The target was an MmcB-related DNA repair protein from Alphaproteobacteria. Its binding site comprised a pair of strands joined by a loop bearing a phenylalanine, flanked by a helix carrying positive charges and by a small nonpolar patch.

The target sequence was: MDEDDPLSHATSDGRQSPIAAAVQRGVCRLLIHMGYMPLTELGLKTGRRVDVAAINGKGEILIMEIKSSLADFRVDQKWPEYLDYCDRFFFAVPPDFPLDILPNDVGVGLIAADKFGAEVLREPETDKLSAPRRKAVTLLFARAAASRVHRALDPGVTALLGTTDEETS

The starting design, a minibinder of 77 residues, had the sequence: SKKRLLTIIENFLITLLVHKKAFEHYGLMFESIIKNPDTPFEIVKDVVEDYFEFLEAVKQSVKDFKKQVKEELKRSQ

Modelled complex:
């Protein structure tokens, strides 16, 4: 019960809360069980960053946005943009989140999760990506994944990879 | 009120569903460890300790549910 962790609360940009981190962990476990490989914080060409993106062996793409509180949801006006970058979209929330606040009439799915697991509460509609968009998102995913693996293997290269990748050259 | 009690029950049901998936996942992890006896001890230890933490979370969720139900039944009298 260390409610007074000032580092987790003090970030002005609203970086991931402990609740959001727990939901993320459970969601990623579910995704792996479903045959999807997840990446957190995947950057899109639009400059937006999704909380979790995942891809399976058939190239089907999921995006999941974590909402740990009502405040998270109410300030986020960008999530509809992500619908154009995935075949299926979910909100992922802790089990005690007020579910009736989330959009229910636009084909979005719903996952409840804690640190240890997750369950699909509502299946999304499938809105298949066009072939060009699928290729672009798949390449973004692959390059992000390769970059993160290499940063872990050779942290000294990380500064060069981050600079080169951000310059889009 | 009845509406508040039903909300408490609904939230607990969602927690139970999430925990059911977690139990299934741990079952698969233990099965993998048994099938792969060369799994490093540290990995086996980490999975077991993680499972114990999960069991404590299950116990706490039941305790919280029981408390919330008792409080709401008192309020409704």
């Amino acid at each position: 019960m260390d409610e007074d962790d000032p580092l987790s609360h003090a970030t002005s940009d609203g970086r991931q809360s402990p609740i959001a981190a727990a939901v993320q962990r459970g969601v990623c476990r579910l995704l792996i069980h479903m045959g999807y490989m997840p990446l957190t914080e995947l950057g899109l060409k639009t400059g937006r960053r999704v909380d979790v993106a995942a891809i399976n062996g058939k190239g089907e793409i999921l995006i999941m946005e974590i909402k740990s509180s009502l405040a998270d949801f109410r300030v986020d006006q960008k999530w509809p943009e992500y619908l154009d970058y995935c075949d299926r979209f979910f909100f992922a929330v802790p089990p005690d989140f007020p579910l009736d606040i989330l959009p229910n009439d636009v084909g979005v799915g719903l996952i409840a999760a804690d640190k240890f697991g997750a369950e699909v509460l509502r299946e999304p509609e499938t809105d298949k990506l066009s072939a060009p968009r699928r290729k672009a998102v798949t390449l973004l995913f692959a390059r992000a994944a390769a970059s993160r693996v290499h940063r872990a293997l050779d942290p000294g290269v990380t500064a060069l990879l981050g600079t080169t990748d951000e310059e889009t050259s | 009120s009845k509406k508040r009690l039903l909300t408490i029950i609904e939230n607990f049901l969602i927690t139970l569903l999430v925990h059911k998936k977690a139990f299934e996942h741990y079952g698969l992890m233990f099965e993998s460890i048994i099938k792969n006896p060369d799994t490093p001890f540290e990995i086996v230890k980490d999975v077991v300790e993680d499972y114990f933490e999960f069991l404590e979370a299950v116990k706490q969720s039941v305790k919280d549910f029981k408390k919330q139900v008792k409080e709401e039944l008192k309020r409704s009298q």

The binder's first helix lay across the target's strands, from Ala112 to Glu119, while its second helix faced target Arg25, Arg29, Lys115 and Phe116. Each trial made one or more substitutions in the best design so far, termed the working design. All structures and outcomes described here were computed, and remain plausible predictions untested by experiment.

In the first trial, substitution of phenylalanine 54 to arginine appeared to leave predicted affinity much lower. Both side chains reached from the second helix to target Phe116, but the charged arginine was presumably a poor replacement for an aromatic partner. Binder Val18 also lost contact with target Gly117, and binder His19 its hydrogen bond to target Asp114.

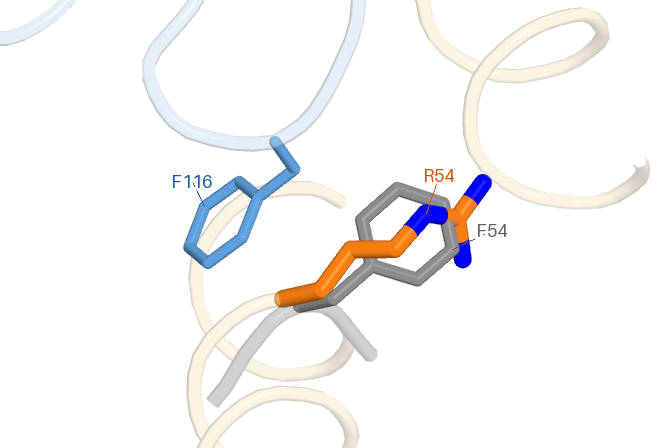
Phenylalanine 54 to arginine is shown beside target Phe116, with the old side chain in gray, the new in orange and the target in blue. Only one of the repeated predictions is pictured each time, with dashes for its possible hydrogen bonds; a bond that most other predictions lack is treated as absent in the text.

Under the paired substitutions aspartate 50 to leucine and glutamate 53 to serine, modelled binding was severely impaired. These second-helix residues had formed salt bridges, Asp50 with target Arg25 and Arg29, and Glu53 with target Lys115. The variant could not be placed reliably on the target, possibly because it no longer complemented that positive surface, although the two effects were not separated.

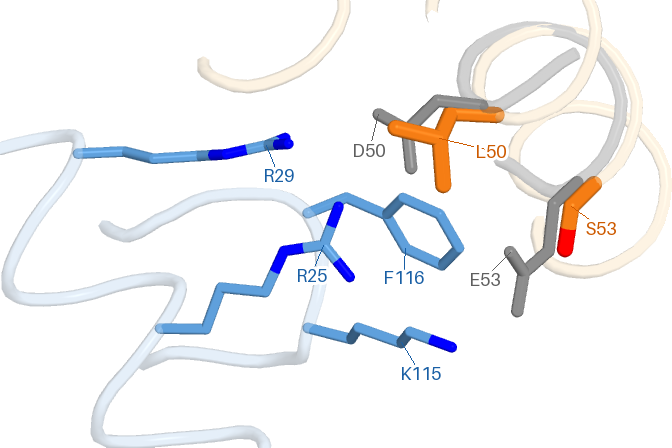
Aspartate 50 to leucine and glutamate 53 to serine are shown with target Arg25, Arg29, Lys115 and Phe116.

Compared with the working design, the alanine 22 to phenylalanine variant was predicted to be a far weaker binder. The methyl group of Ala22, on the first helix, had rested against target Phe116. No dependable bound arrangement emerged with a ring in its place, suggesting that there was little room to spare.

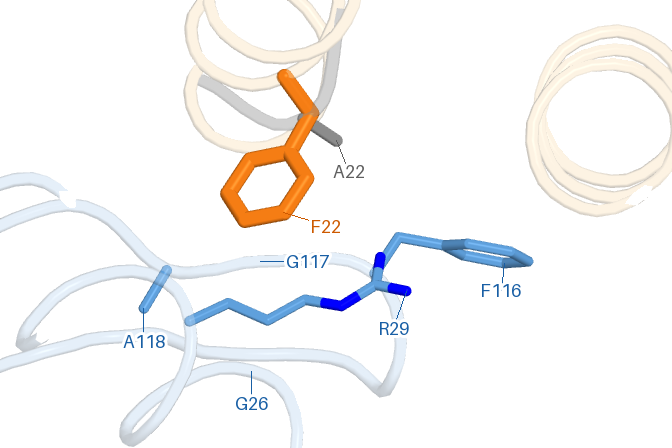
Alanine 22 to phenylalanine is shown among target Gly26, Arg29, Phe116, Gly117 and Ala118.

The first helix was next altered by leucine 17 to phenylalanine and tyrosine 26 to lysine, and the binder's computed grip was loosened. Phe17 lay against target Glu119 as the leucine had, whereas Lys26 replaced a hydrogen bond to target Arg29 with a nearby like charge. Binder Asn11 gained contact with target Asp96, and binder His19 lost its hydrogen bond. This trial alone could not assign the loss to either substitution.

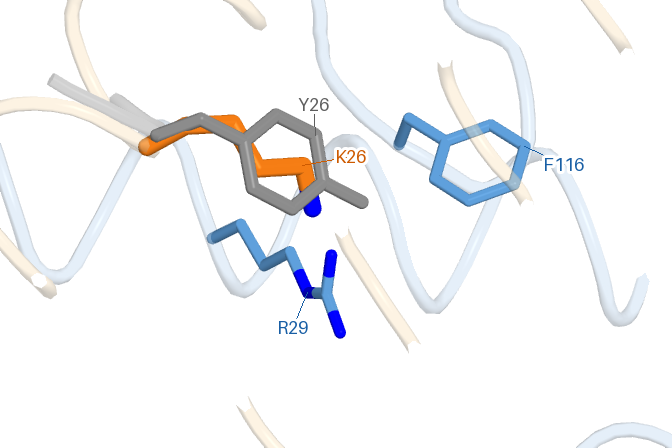
Tyrosine 26 to lysine, one of the paired substitutions, is shown with target Arg29 and Phe116.

Tyrosine 26 to lysine on its own seemed to leave predicted affinity about where it was. The like charge beside target Arg29 and the loss of the binder's His19 hydrogen bond both recurred, so neither appeared very costly. The preceding decline therefore probably depended on phenylalanine at binder position 17, alone or together with the lysine, though its contacts did not reveal why.

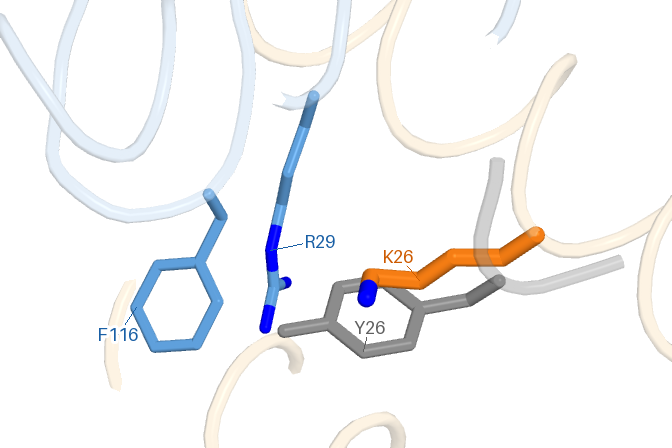
Tyrosine 26 to lysine, made singly, is shown with target Arg29 and Phe116.

With glutamate 53 changed to phenylalanine, modelled binding was essentially preserved. The new ring remained against target Phe116 but gave up the salt bridge to target Lys115. Either that bridge was dispensable or aromatic packing compensated for it. The starting sequence remained the working design.

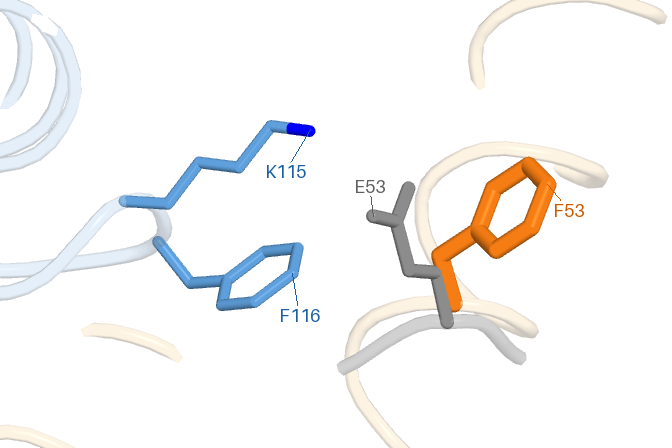
Glutamate 53 to phenylalanine is shown with target Lys115 and Phe116.

The histidine 25 to isoleucine variant was predicted to bind more strongly than the working design. His25, on the first helix, had leaned on target Arg29; isoleucine kept this contact and also reached target His33, while binder Lys21 came against target Leu30. A branched, nonpolar side chain seemed to fit this face of the target helix more closely. The substitution was carried forward.

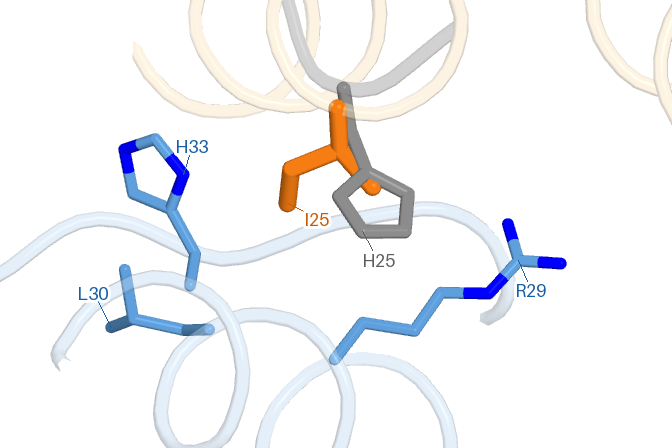
Histidine 25 to isoleucine is shown with target Arg29, Leu30 and His33.

When arginine 4 was changed to lysine, the binder's expected hold on the target stayed much as it was. Neither residue, near the start of the first helix, made any lasting contact with the target, and the positive charge was conserved. The change was not retained.

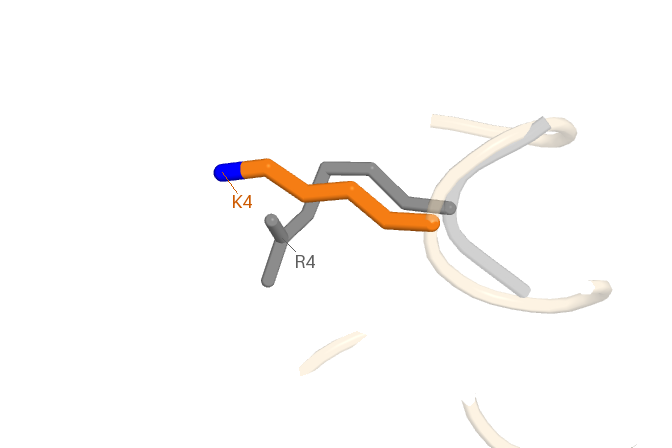
Arginine 4 to lysine is shown, with no target residue near enough to be drawn.

Glutamate 24 to methionine, combined with aspartate 50 to glutamate, appeared to lower predicted affinity. Met24 settled against target His33, which the glutamate had only grazed, and Glu50 kept the salt bridges to target Arg25 and Arg29. However, binder Ile25 lost its contact with target His33, and binder His19 its hydrogen bond. Either substitution might have disturbed the fit along the target helix.

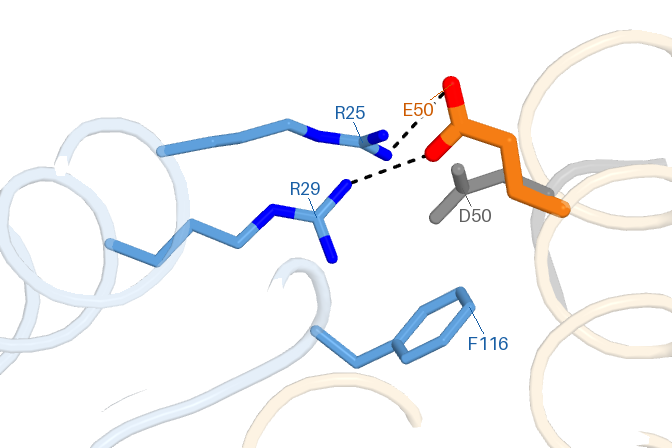
Aspartate 50 to glutamate, one of the paired substitutions, is shown with target Arg25, Arg29 and Phe116.

Under lysine 21 to arginine, computed binding was largely unchanged. This first-helix position retained its contacts with target Leu30 and Ala118, and the arginine added a hydrogen bond to target His33 and a salt bridge to target Glu119. Such polar interactions compete with water, which may explain the lack of a net gain. Lysine was kept.

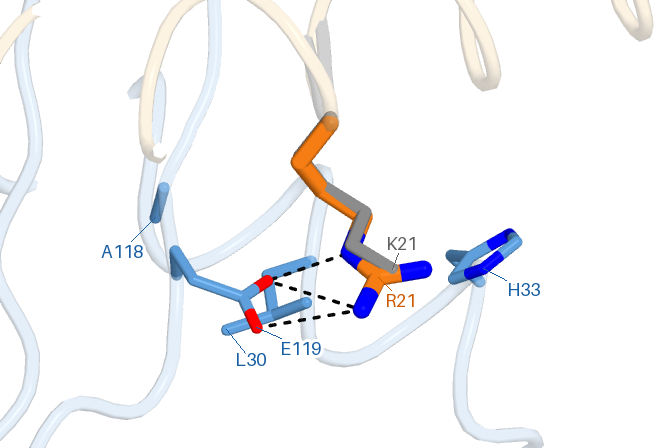
Lysine 21 to arginine is shown with target Leu30, His33, Ala118 and Glu119.

A variant carrying isoleucine 14 to phenylalanine and aspartate 50 to glutamate was modelled as a much weaker binder than the working design. Ile14, on the first helix, had touched target Pro95, and the ring extended to target Leu99 and Leu121 as well. Glu50 again maintained its salt bridges. The contacts offered no evident explanation for so large a loss.

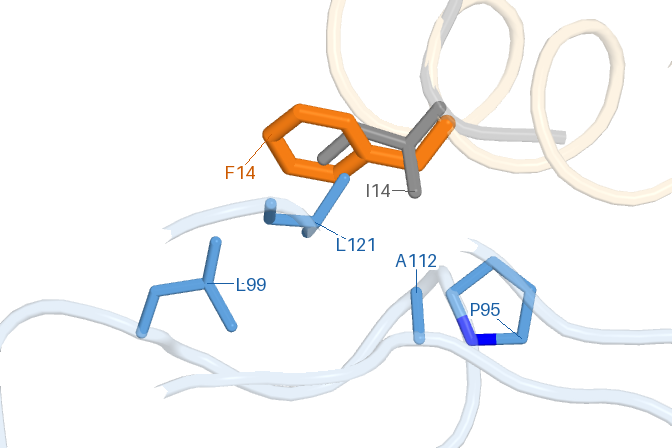
Isoleucine 14 to phenylalanine is shown with target Pro95, Leu99, Ala112 and Leu121.

The binder was then altered by valine 18 to lysine and methionine 29 to glutamine, which greatly loosened its predicted grip. Val18 had nestled against target Ala112, Ala113, Asp114 and Gly117, and Met29, further along the first helix, against target Arg29. No credible complex was obtained. Forcing a long, charged side chain into the valine's close-fitting site was a plausible cause, but neither change was tested alone.

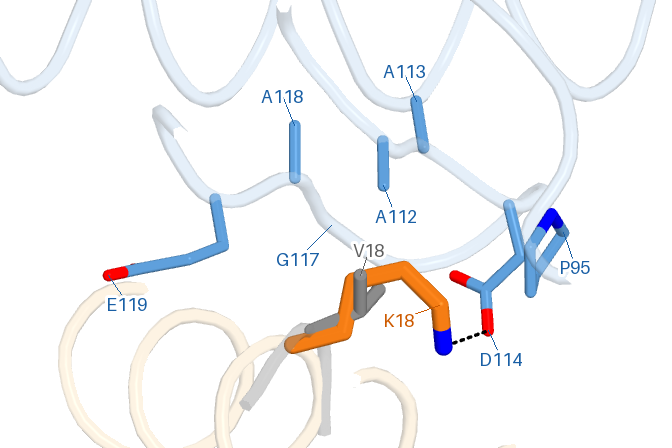
Valine 18 to lysine is shown with target Pro95, Ala112 to Asp114, and Gly117 to Glu119.

Leucine 28 to serine together with methionine 29 to tyrosine seemed to leave computed affinity roughly level. Ser28, like the leucine, merely brushed target His33, and Tyr29 made less contact with target Arg29 than the methionine had. This end of the first helix appeared tolerant, which indirectly pointed to Lys18 in the previous trial. Neither substitution was adopted.

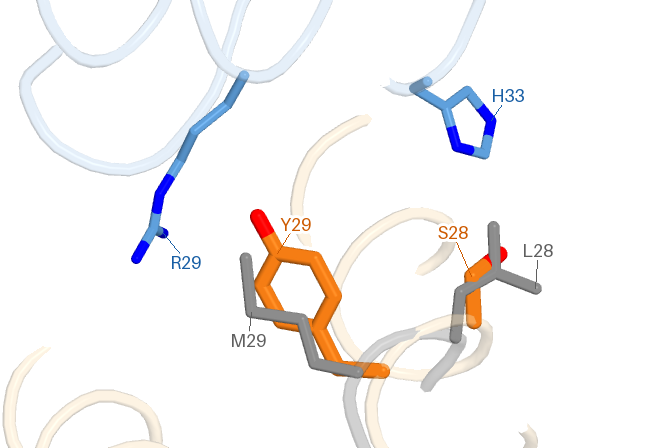
Leucine 28 to serine and methionine 29 to tyrosine are shown with target Arg29 and His33.

Under alanine 22 to histidine, predicted binding was sharply impaired. As with phenylalanine, the binder could no longer be positioned with confidence. A polar ring and a nonpolar ring had thus fared alike, implying that size was the obstacle where alanine had met target Phe116.

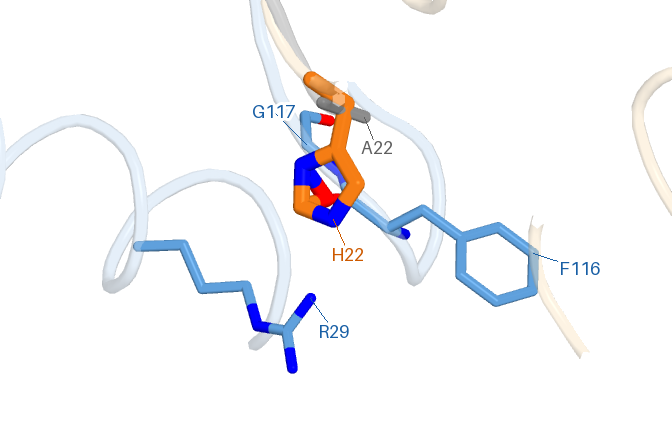
Alanine 22 to histidine is shown with target Arg29, Phe116 and Gly117.

Relative to the working design, the variant with only aspartate 50 to glutamate was predicted to be the weaker binder. The salt bridges to target Arg25 and Arg29 persisted, so the extra methylene group may have made their geometry less favorable. This substitution could account for the decline seen alongside methionine 24, whereas the larger decline alongside phenylalanine 14 suggested a further cost from that ring.

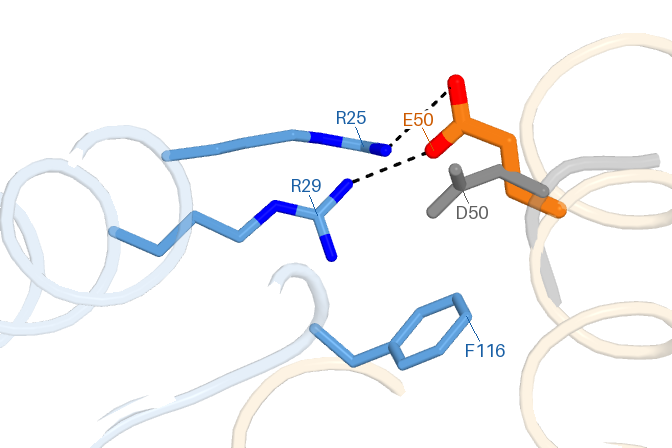
Aspartate 50 to glutamate, made singly, is shown with target Arg25, Arg29 and Phe116.

The substitutions asparagine 11 to histidine and tyrosine 26 to phenylalanine were introduced together, and the binder's modelled grip was tightened. Asn11, on the first helix, had scarcely reached target Pro95, whereas His11 lay against target Asp96. Phe26 gave up the tyrosine's hydrogen bond and packing with target Arg29 but stayed against target Phe116, which binder Asp50 now also touched. Better packing at either position could have been responsible, and both substitutions entered the working design.

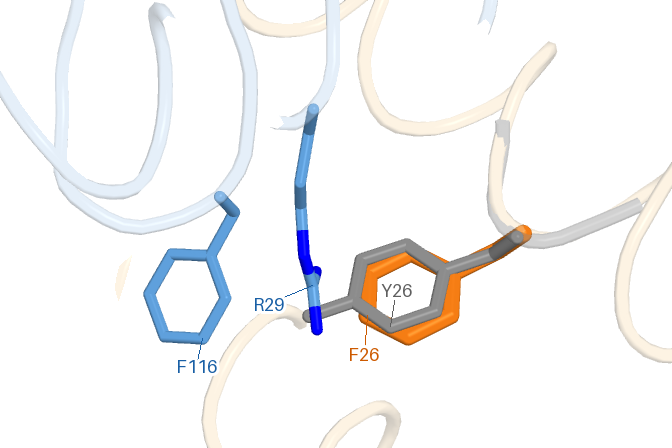
Tyrosine 26 to phenylalanine is shown with target Arg29 and Phe116.

Leucine 28 to serine, now made alone, appeared to leave predicted affinity about the same and was not kept. Both side chains sat at the rim of the interface, only skimming target His33. The hydrogen bond from binder His19 to target Asp114 disappeared, again without evident cost.

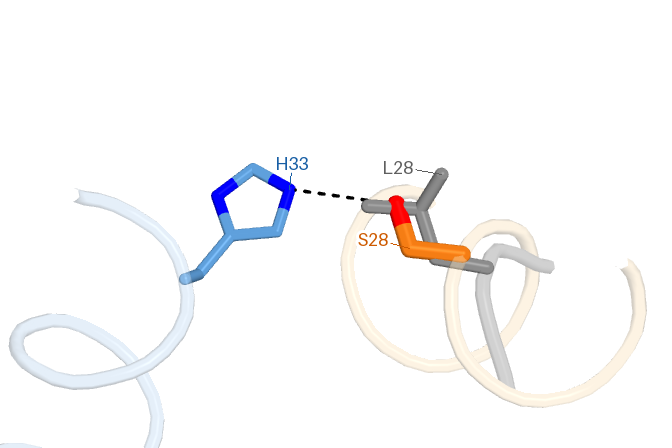
Leucine 28 to serine is shown with target His33.

With aspartate 38 changed to glycine, computed binding was improved, and the substitution was retained. The position lay in a binder loop, where neither residue engaged the target consistently, so contacts did not explain the gain. Glycine can adopt backbone angles unfavorable to other residues and may have eased the turn between the helices.

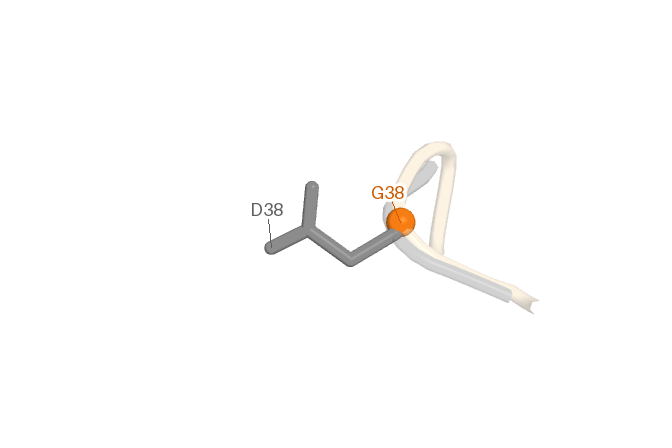
Aspartate 38 to glycine is shown with the old binder superimposed on the new pose and no target residue within drawing range.

The best design overall carried asparagine 11 to histidine, histidine 25 to isoleucine, tyrosine 26 to phenylalanine and aspartate 38 to glycine. It was predicted to bind far better than the starting design, and its interface was modelled with confidence.

Its sequence was: SKKRLLTIIEHFLITLLVHKKAFEIFGLMFESIIKNPGTPFEIVKDVVEDYFEFLEAVKQSVKDFKKQVKEELKRSQ

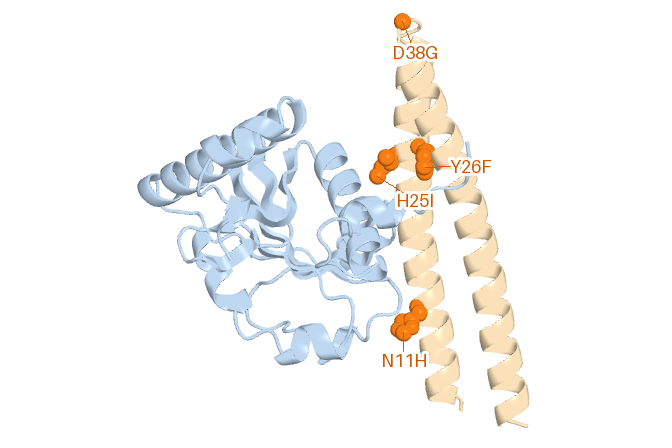
The whole final complex is shown with the target in pale blue, the binder in pale orange and the side chains that differ from the start as orange spheres.

Taken together, the predictions favored a binder that surrounded target Phe116 with closely fitted, mostly nonpolar side chains, including Ala22, Phe26, Phe54 and Ala57. Within this group, they favored a small residue at position 22 and phenylalanine over arginine at position 54. Along the target helix, they preferred the short acid aspartate at binder position 50, paired with target Arg25 and Arg29, and a branched nonpolar residue at position 25, against target Arg29 and His33. Compact aliphatic residues appeared to suit binder position 18, on the target's strands, and position 14, beside target Pro95, although this evidence came from paired substitutions. Histidine 11 and phenylalanine 26 were favored jointly, and glycine was favored at loop position 38.

The changes to avoid, on these predictions, were rings at binder position 22, arginine at 54, lengthening or probably removing the acid at 50, and, less certainly, a charge at 18 or phenylalanine at 14 or 17. Binder positions 4, 21, 28 and 53 each tolerated a single substitution, and position 29 accepted tyrosine within a pair. Beyond the salt bridges of Asp50, polar contacts could often be gained or lost with little effect, and predicted affinity seemed to depend chiefly on matching side-chain size and nonpolar character to the target's surface.